An arginine on a loop of the target sits where the starting nanobody's CDR3 gathers its backbone hydrogen bonds, so let's begin there. It belongs to small nuclear ribonucleoprotein G from Conoidasida. Every structure and change in binding you will meet is a computer prediction, and none is a measurement.

Here is the target: MPSVIGKAGPPADLRRFMEKRLDVHLSGGRRVVGVMRGYDTFMNVVLDNALELRGRPGSKQVERNELGMVVIRGNSILDWECLDKVRP

And here is the starting nanobody: QVQLVESGGGLVQPGGSLRLSCAASGFTLSNAFMGWFRQDPGKEREFVAALLSAGGPAAYADSVKGRFTISRDNAKNTLYLQMNNPKPEDTAVYYCARQDGDISPVRPGSFDYWGQGTQVTVSS

Backbone model:
């Protein structure tokens, strides 16, 4: 199966993506990649082994920060992509 | 002003149960990302559990998965930690904490409001 892309807004069925790697795109050009350990109906998520990637305006270089386990507020999420294969 | 007040600590026997409470004031609990931490004297605070807003699934430290449950009662503006099957290594001061960041590591330094702590002692 191809990667599944989710969007902020009404609740998605995040249950099928538990324990999968997500690439979460946030406001301000920020990205966080990690393994999803939890979520709620507002799309707040907990990622583990998380790596924050930041692009800056006018820069091709992406800054990388290791975050460990991290909480991401759903209202900051623009979209996300599951990097692992999931069943239909 | 934000206040967090823990209660419910005390002496518990291994295999028993204990429920900790964290009464919140100055904000609506259901809008906040909340967590429980614990600390032995002379050591750093250790993550125990975190509850996402709006009743979503919780995150737990591996050492407590399957034994502890974090929950909340929005009508009472109160966070809970249900401690089932406690072990002597769960002996610690337990702290309730609130986090405001939109990307926030579950480390003590990323939480901005803390309670005073409540002692839990698991007898041998």
């Amino acid at each position: 199966m191809p990667s599944v892309i989710g969007k902020a807004g009404p609740p998605a069925d995040l249950r099928r993506f538990m324990e999968k790697r997500l690439d979460v795109h946030l406001s301000g050009g920020r990205r966080v990649v990690g393994v999803m350990r939890g979520y709620d109906t507002f799309m707040n998520v907990v990622l583990d082994n998380a790596l924050e990637l930041r692009g800056r305006p006018g820069s091709k270089q992406v800054e990388r920060n290791e975050l460990g386990m991290v909480v991401i507020r759903g209202n900051s999420i623009l979209d996300w992509e599951c990097l692992d294969k999931v069943r239909p | 002003q934000v206040q967090l007040v823990e209660s419910g600590g005390g002496l518990v026997q291994p295999g028993g149960s204990l429920r900790l409470s964290c009464a919140a004031s100055g904000f609506t609990l259901s809008n906040a990302f909340m967590g429980w931490f614990r600390q032995d004297p002379g050591k750093e605070r250790e993550f125990v559990a975190a509850l996402l807003s709006a009743g979503g699934p919780a995150a737990y430290a591996d050492s407590v998965k399957g034994r502890f449950t974090i929950s909340r009662d929005n009508a009472k503006n109160t966070l809970y930690l249900q401690m089932n099957n406690p072990k002597p290594e769960d002996t610690a001061v337990y702290y309730c904490a609130r986090q405001d960041g939109d990307i926030s590591p579950v480390r003590p330094g990323s939480f901005d409001y803390w309670g005073q702590g409540t002692q839990v002692t698991v007898s041998s």

Numbering runs sequentially along each chain, without an antibody scheme, which makes our arginine target Arg73. The binder's CDR3 lies along the strand leading up to it, pairing backbones with target Met69 and Val71, while CDR2 covers target Tyr39, Phe42, Asn44 and Val46. All mutations are in the binder, and each mutant is compared with the baseline, the best design so far.

We start with Ser53→Thr, Gly101→Thr and Asp102→Asn, which together are predicted to destabilize the complex. In the baseline, the serine hydrogen-bonds to target Asn44, the glycine backbone to target Arg73, and the aspartate forms a salt bridge with target Arg30. Losing that charge may matter, but the mutant has no reliable pose, and we cannot separate the three mutations.

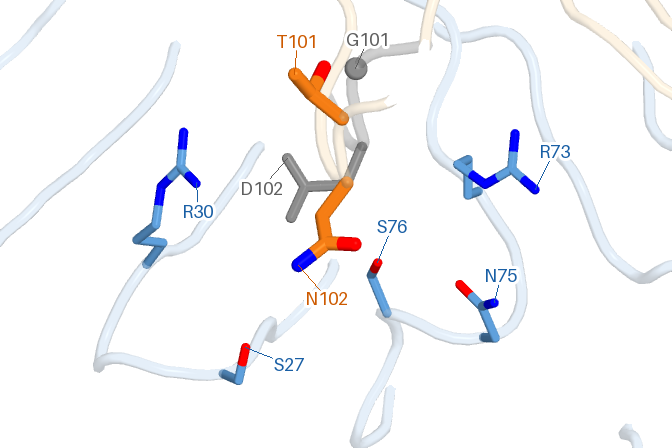
Asp102→Asn and Gly101→Thr, with old side chains in gray, new ones in orange, and target residues including Arg30, Arg73 and Ser76 in blue. Dashes in these pictures mark polar contacts in a single prediction; the text goes by what most predictions agree on, which may be fewer bonds.

Now take Pro105→Gly. The prediction is a less stable complex. The proline only grazes target Leu67, Met69 and Val70, and the glycine's contacts are uncertain. Perhaps glycine leaves the loop too flexible.

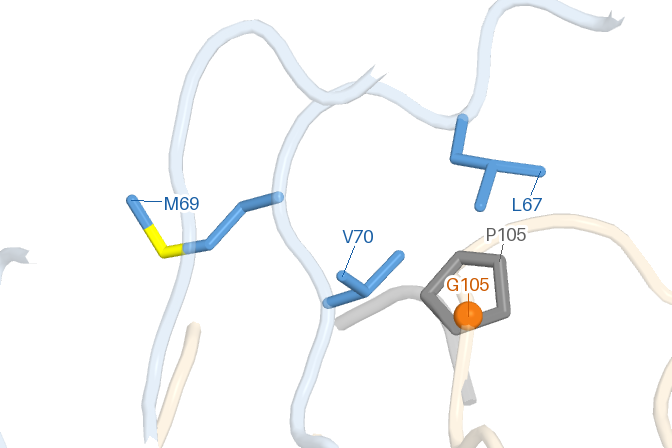
Pro105→Gly beside target Leu67, Met69 and Val70.

Pairing Pro57→Lys with Pro105→Tyr is predicted to destabilize the complex. Binder Pro57 normally rests against target Tyr39, where a long, charged lysine may fit poorly. Without a dependable pose, though, the new tyrosine is just as much a suspect.

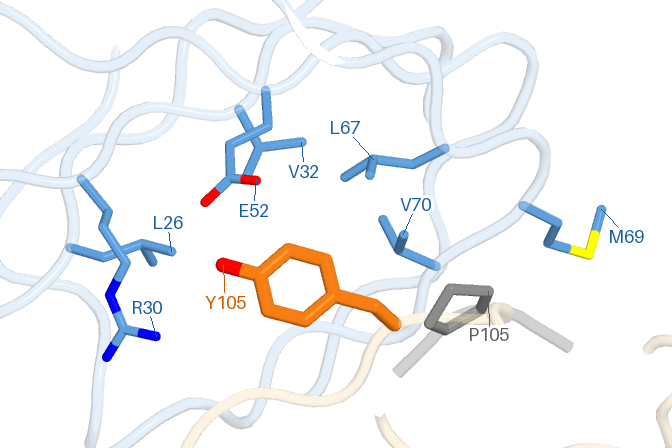
Pro105→Tyr among target residues including Leu67, Met69 and Val70.

What about Ala54→Gly? It is expected to destabilize the complex. The alanine's methyl group touches target Phe42, and glycine has no side chain to offer that ring. Lost packing or added flexibility could be responsible, although the mutant's placement is unsure.

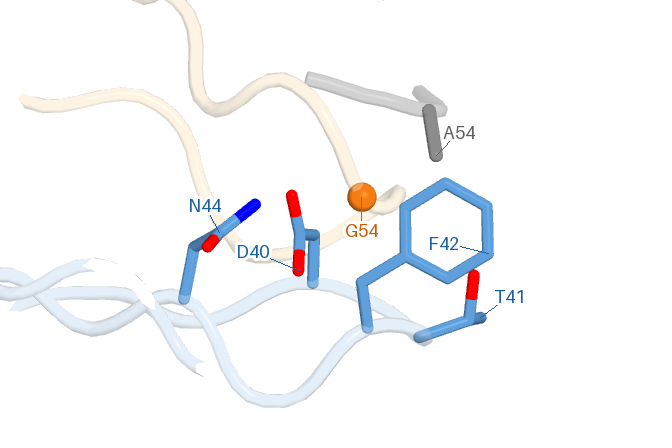
Ala54→Gly, laid onto the baseline's pose, near target Asp40, Phe42 and Asn44.

Next come Asp102→Leu, Ile103→Leu and Pro105→Thr, with destabilization as the predicted result. Leucine cannot reproduce the aspartate's salt bridge to target Arg30, and the isoleucine's fit against target Leu26, Arg30 and Val32 may also be disturbed. No trustworthy pose emerges to settle the cause.

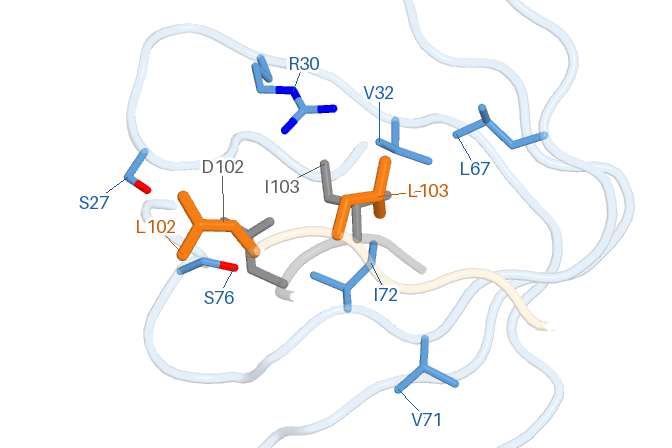
Ile103→Leu and Asp102→Leu with target Arg30, Val32, Ile72 and Ser76.

Consider Ser104→Tyr, which is predicted to stabilize the complex greatly. The serine holds target Val71 through a backbone hydrogen bond alone. Tyrosine keeps that bond, lies against target Val71 and Arg73, and hydrogen-bonds to the arginine. A flat ring with a polar tip plausibly suits both arginine's hydrocarbon stem and its polar groups. Elsewhere, binder Leu52 gains contact with target Arg73, and binder Pro57 with target Asn44 and Val46, while binder Ala54 and Gly101 lose their respective holds on target Phe42 and Arg73. This mutant becomes the baseline.

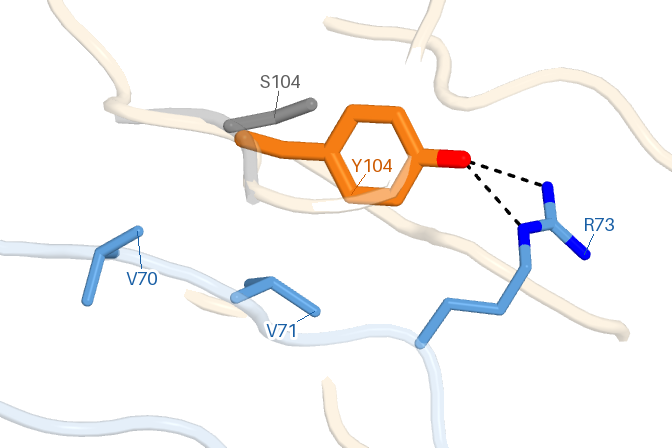
Ser104→Tyr beside target Val70, Val71 and Arg73.

On that background, Ala54→Ile is predicted to destabilize the complex sharply. Neither residue keeps a steady contact with the target, and binder Gly101 even regains its bond to target Arg73. The contacts do not explain this result.

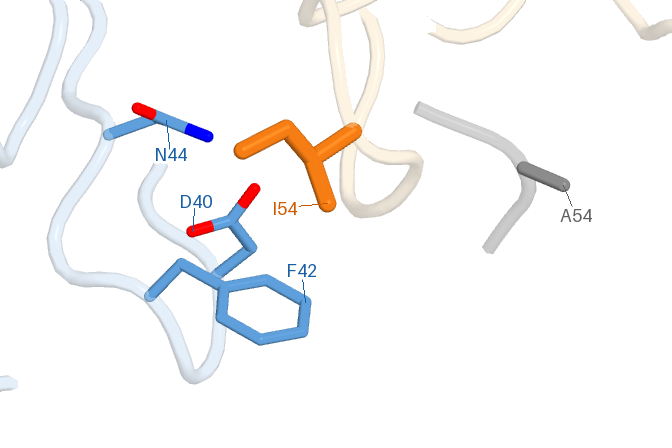
Ala54→Ile near target Asp40, Phe42 and Asn44, with the old binder laid onto the new pose.

With Pro57→Asp, the model predicts a large destabilization. By now the proline nestles against target Gly38, Tyr39, Asp40, Asn44 and Val46. The mutant cannot be placed with confidence, but burying a negative charge beside target Asp40 would probably be costly.

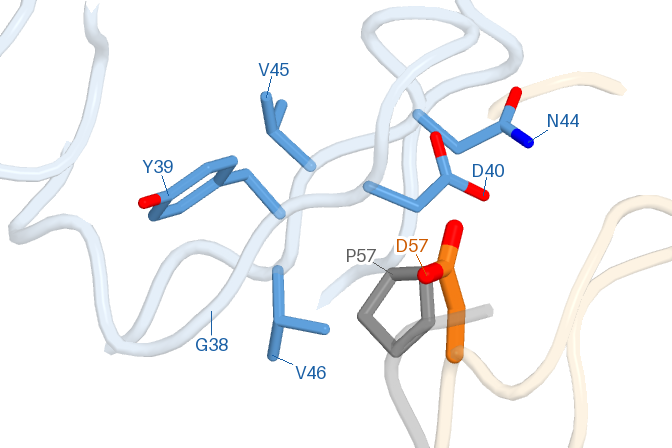
Pro57→Asp, laid onto the baseline's pose, with target Tyr39, Asp40, Asn44 and Val46.

Back in CDR3, Tyr104→Ile is expected to destabilize the complex severely. No reliable pose is available. Isoleucine is hydrophobic, but it has neither ring nor hydroxyl, so it presumably cannot engage target Val71 and Arg73 as tyrosine does.

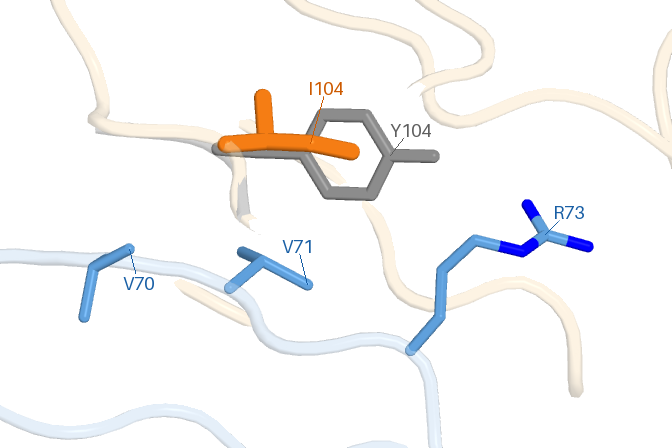
Tyr104→Ile next to target Val70, Val71 and Arg73.

And Tyr104→Gln? The computed complex is far less stable. Glutamine can form hydrogen bonds, yet here it merely brushes target Met69, Val70 and Val71, and the backbone bond is gone. Polarity alone seems insufficient.

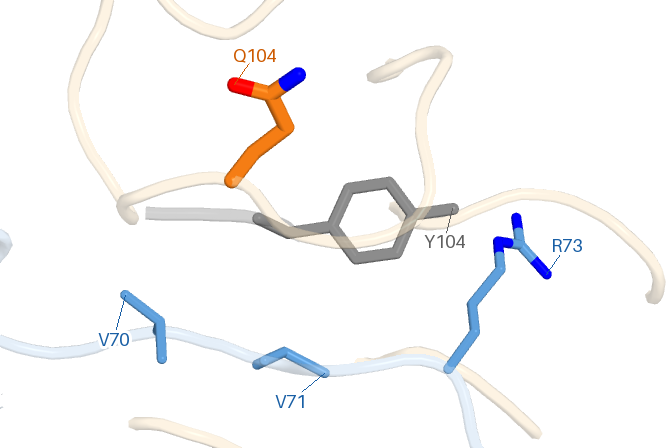
Tyr104→Gln next to target Val70, Val71 and Arg73.

Combining Leu52→Phe, Tyr104→Phe and Arg107→Ile is predicted to destabilize the complex strongly. This enlarges a side chain that sits against target Asn44, Val71 and Arg73, removes the tyrosine hydroxyl, and replaces an arginine bonded to the backbone of target Glu66. The pose is uncertain, and any of these could contribute.

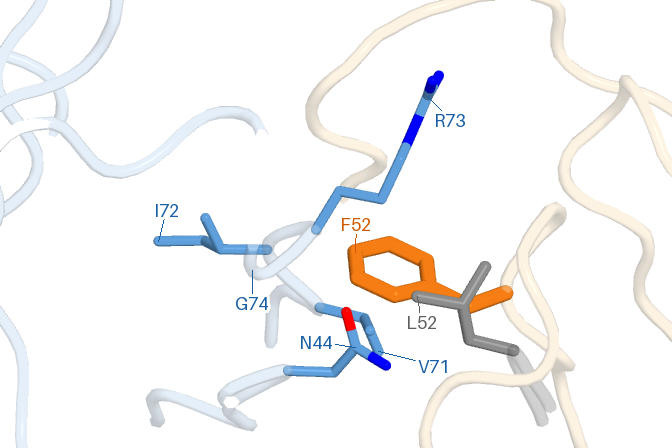
Leu52→Phe with target Asn44, Val71 and Arg73.

For Phe33→Tyr, Leu52→Ile and Ile103→Ala, the prediction is a much less stable complex. The binder shifts. Its Tyr33 gains a hydrogen bond to the backbone of target Val71, its Ile52 keeps the leucine's partners, and its residue 103 trades target Leu26 and Arg30 for Ile72 and Arg73. Binder Lys65 also finds a salt bridge with target Asp48. But binder Asp102 loses its backbone bond to target Arg73, and binder Tyr104 its packing against target Val71. The new contacts apparently do not make up for those given away.

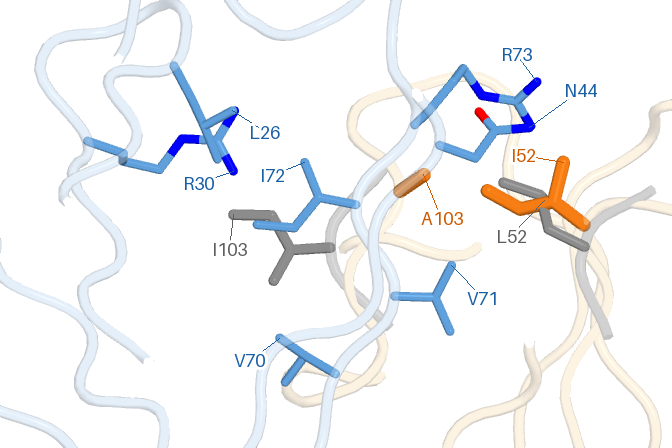
Ile103→Ala and Leu52→Ile amid target Leu26, Arg30, Asn44, Ile72 and Arg73.

Gly101→Glu with Arg107→Met is predicted to destabilize the complex greatly. The glycine hardly reaches target Arg73, while the binder's arginine bonds to target Glu66 and leans on target Leu67. Lacking a credible pose, we can only suspect a strained loop or a lost hydrogen bond.

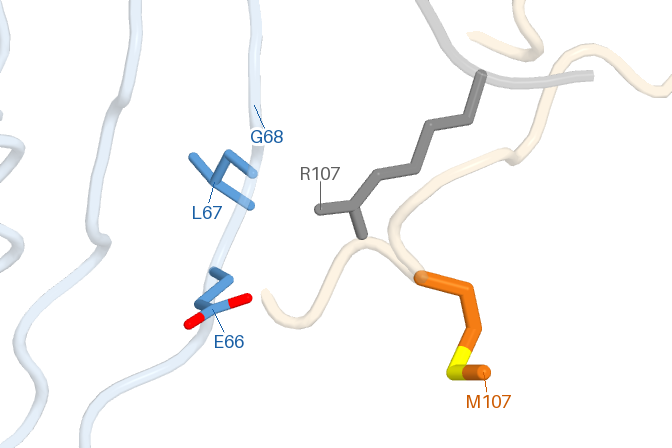
Arg107→Met, laid onto the baseline's pose, by target Glu66, Leu67 and Gly68.

Now take Ala54→Ile, Pro57→Val and Pro105→Ile. Together they are predicted to stabilize the complex. Binder Ile54 meets target Phe42, and its backbone bonds to target Asn44. Binder Val57 retains most of the proline's packing and adds a backbone hydrogen bond to target Asp40, plausibly through the amide hydrogen that proline lacks. Binder Ile105 touches target Leu67 as well as Val70, while the salt bridge to target Arg30 is lost. Remember that Ala54→Ile alone fares very poorly, so its effect may depend on its companions, or they may outweigh it. All three enter the baseline.

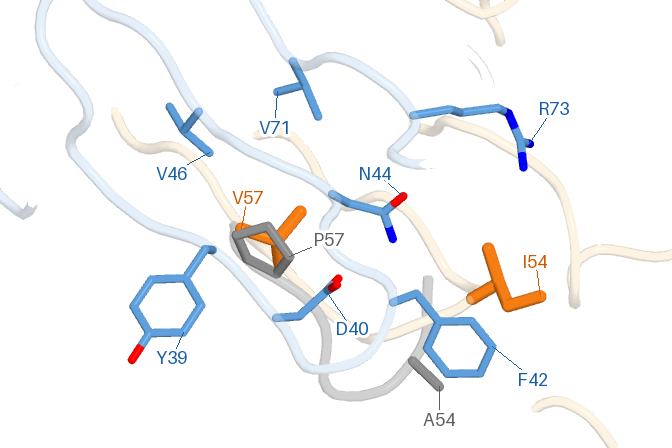
Pro57→Val and Ala54→Ile with target Tyr39, Asp40, Phe42, Asn44 and Val46.

Add Ile103→Val and Arg107→Lys, and the model predicts a more stable complex. Binder residue 103 moves its packing from target Leu26 to Ile72, and binder Asp102 recovers its salt bridge with target Arg30. The lysine only skims target Glu66 and Leu67, giving up the arginine's hydrogen bonds to their backbone. A better fit in the middle of the loop may offset that loss, though neither mutation is tested alone. Both join the baseline.

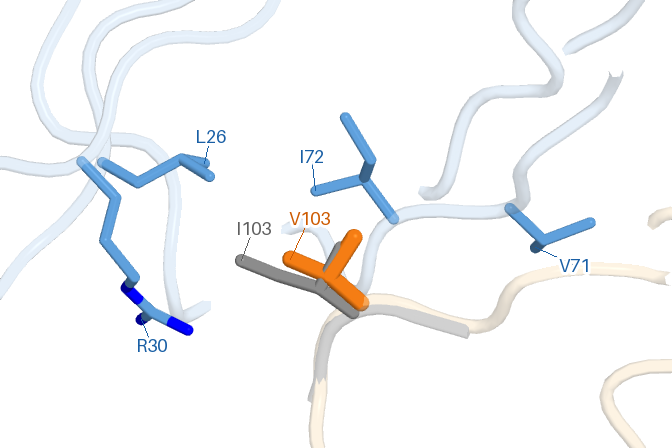
Ile103→Val among target Leu26, Arg30, Val71 and Ile72.

Ile105→Val with Val106→Ile leaves predicted stability essentially unchanged. Binder residue 105 still touches target Leu67, and residue 106 keeps its packing and backbone bond with target Met69, although binder Val57 and Ala59 shed some contacts. These similar branched side chains seem tolerated as a pair, and the baseline stays as it is.

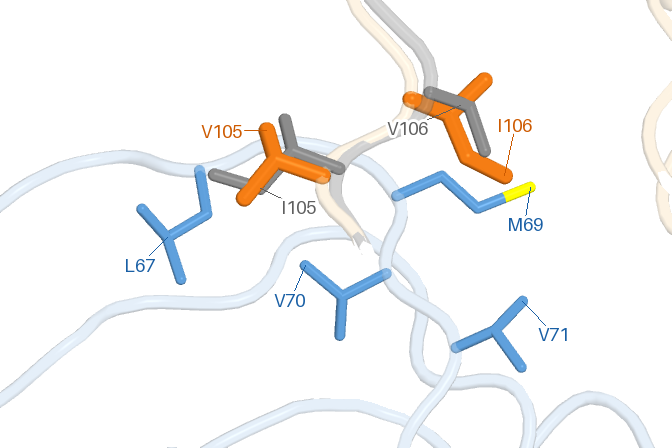
Ile105→Val and Val106→Ile along target Leu67, Met69, Val70 and Val71.

So the best design overall carries Ala54→Ile, Pro57→Val, Ile103→Val, Ser104→Tyr, Pro105→Ile and Arg107→Lys. Its interface is confidently modelled, and its complex is predicted to be far more stable than the starting one.

Here is its sequence: QVQLVESGGGLVQPGGSLRLSCAASGFTLSNAFMGWFRQDPGKEREFVAALLSIGGVAAYADSVKGRFTISRDNAKNTLYLQMNNPKPEDTAVYYCARQDGDVYIVKPGSFDYWGQGTQVTVSS

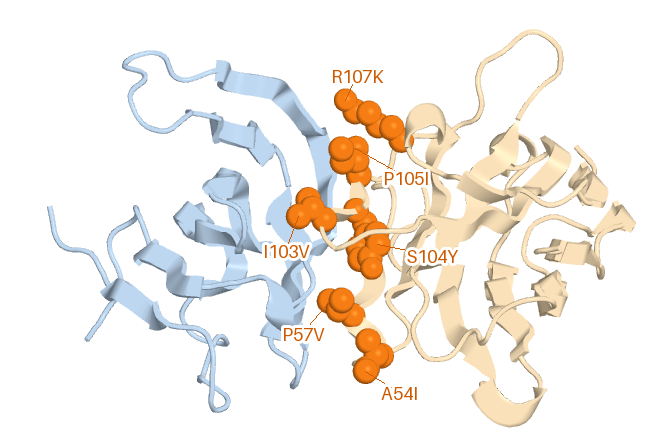
The whole final complex, with the target in pale blue, the binder in pale orange, and side chains that differ from the start as orange spheres.

What, then, does this target want? The predictions favor a CDR3 whose backbone pairs with target Met69, Val71 and Arg73. The clearest preference is tyrosine at binder position 104, which both packs and hydrogen-bonds at the arginine we began with. Around it, they favor aspartate at 102 facing target Arg30 and Ser76, and branched hydrophobic residues at binder positions 103, 105 and 106. In CDR2, they favor leucine at 52, with isoleucine at 54 accompanied by valine at 57 and by CDR3's Ile105, though this evidence comes from combined mutations.

The predictions argue against glycine at binder positions 54 or 105, isoleucine at 54 on its own, aspartate at 57, and isoleucine or glutamine at 104. They also suggest being wary of new contacts that come at the price of the loop's existing hold on target Val71 and Arg73.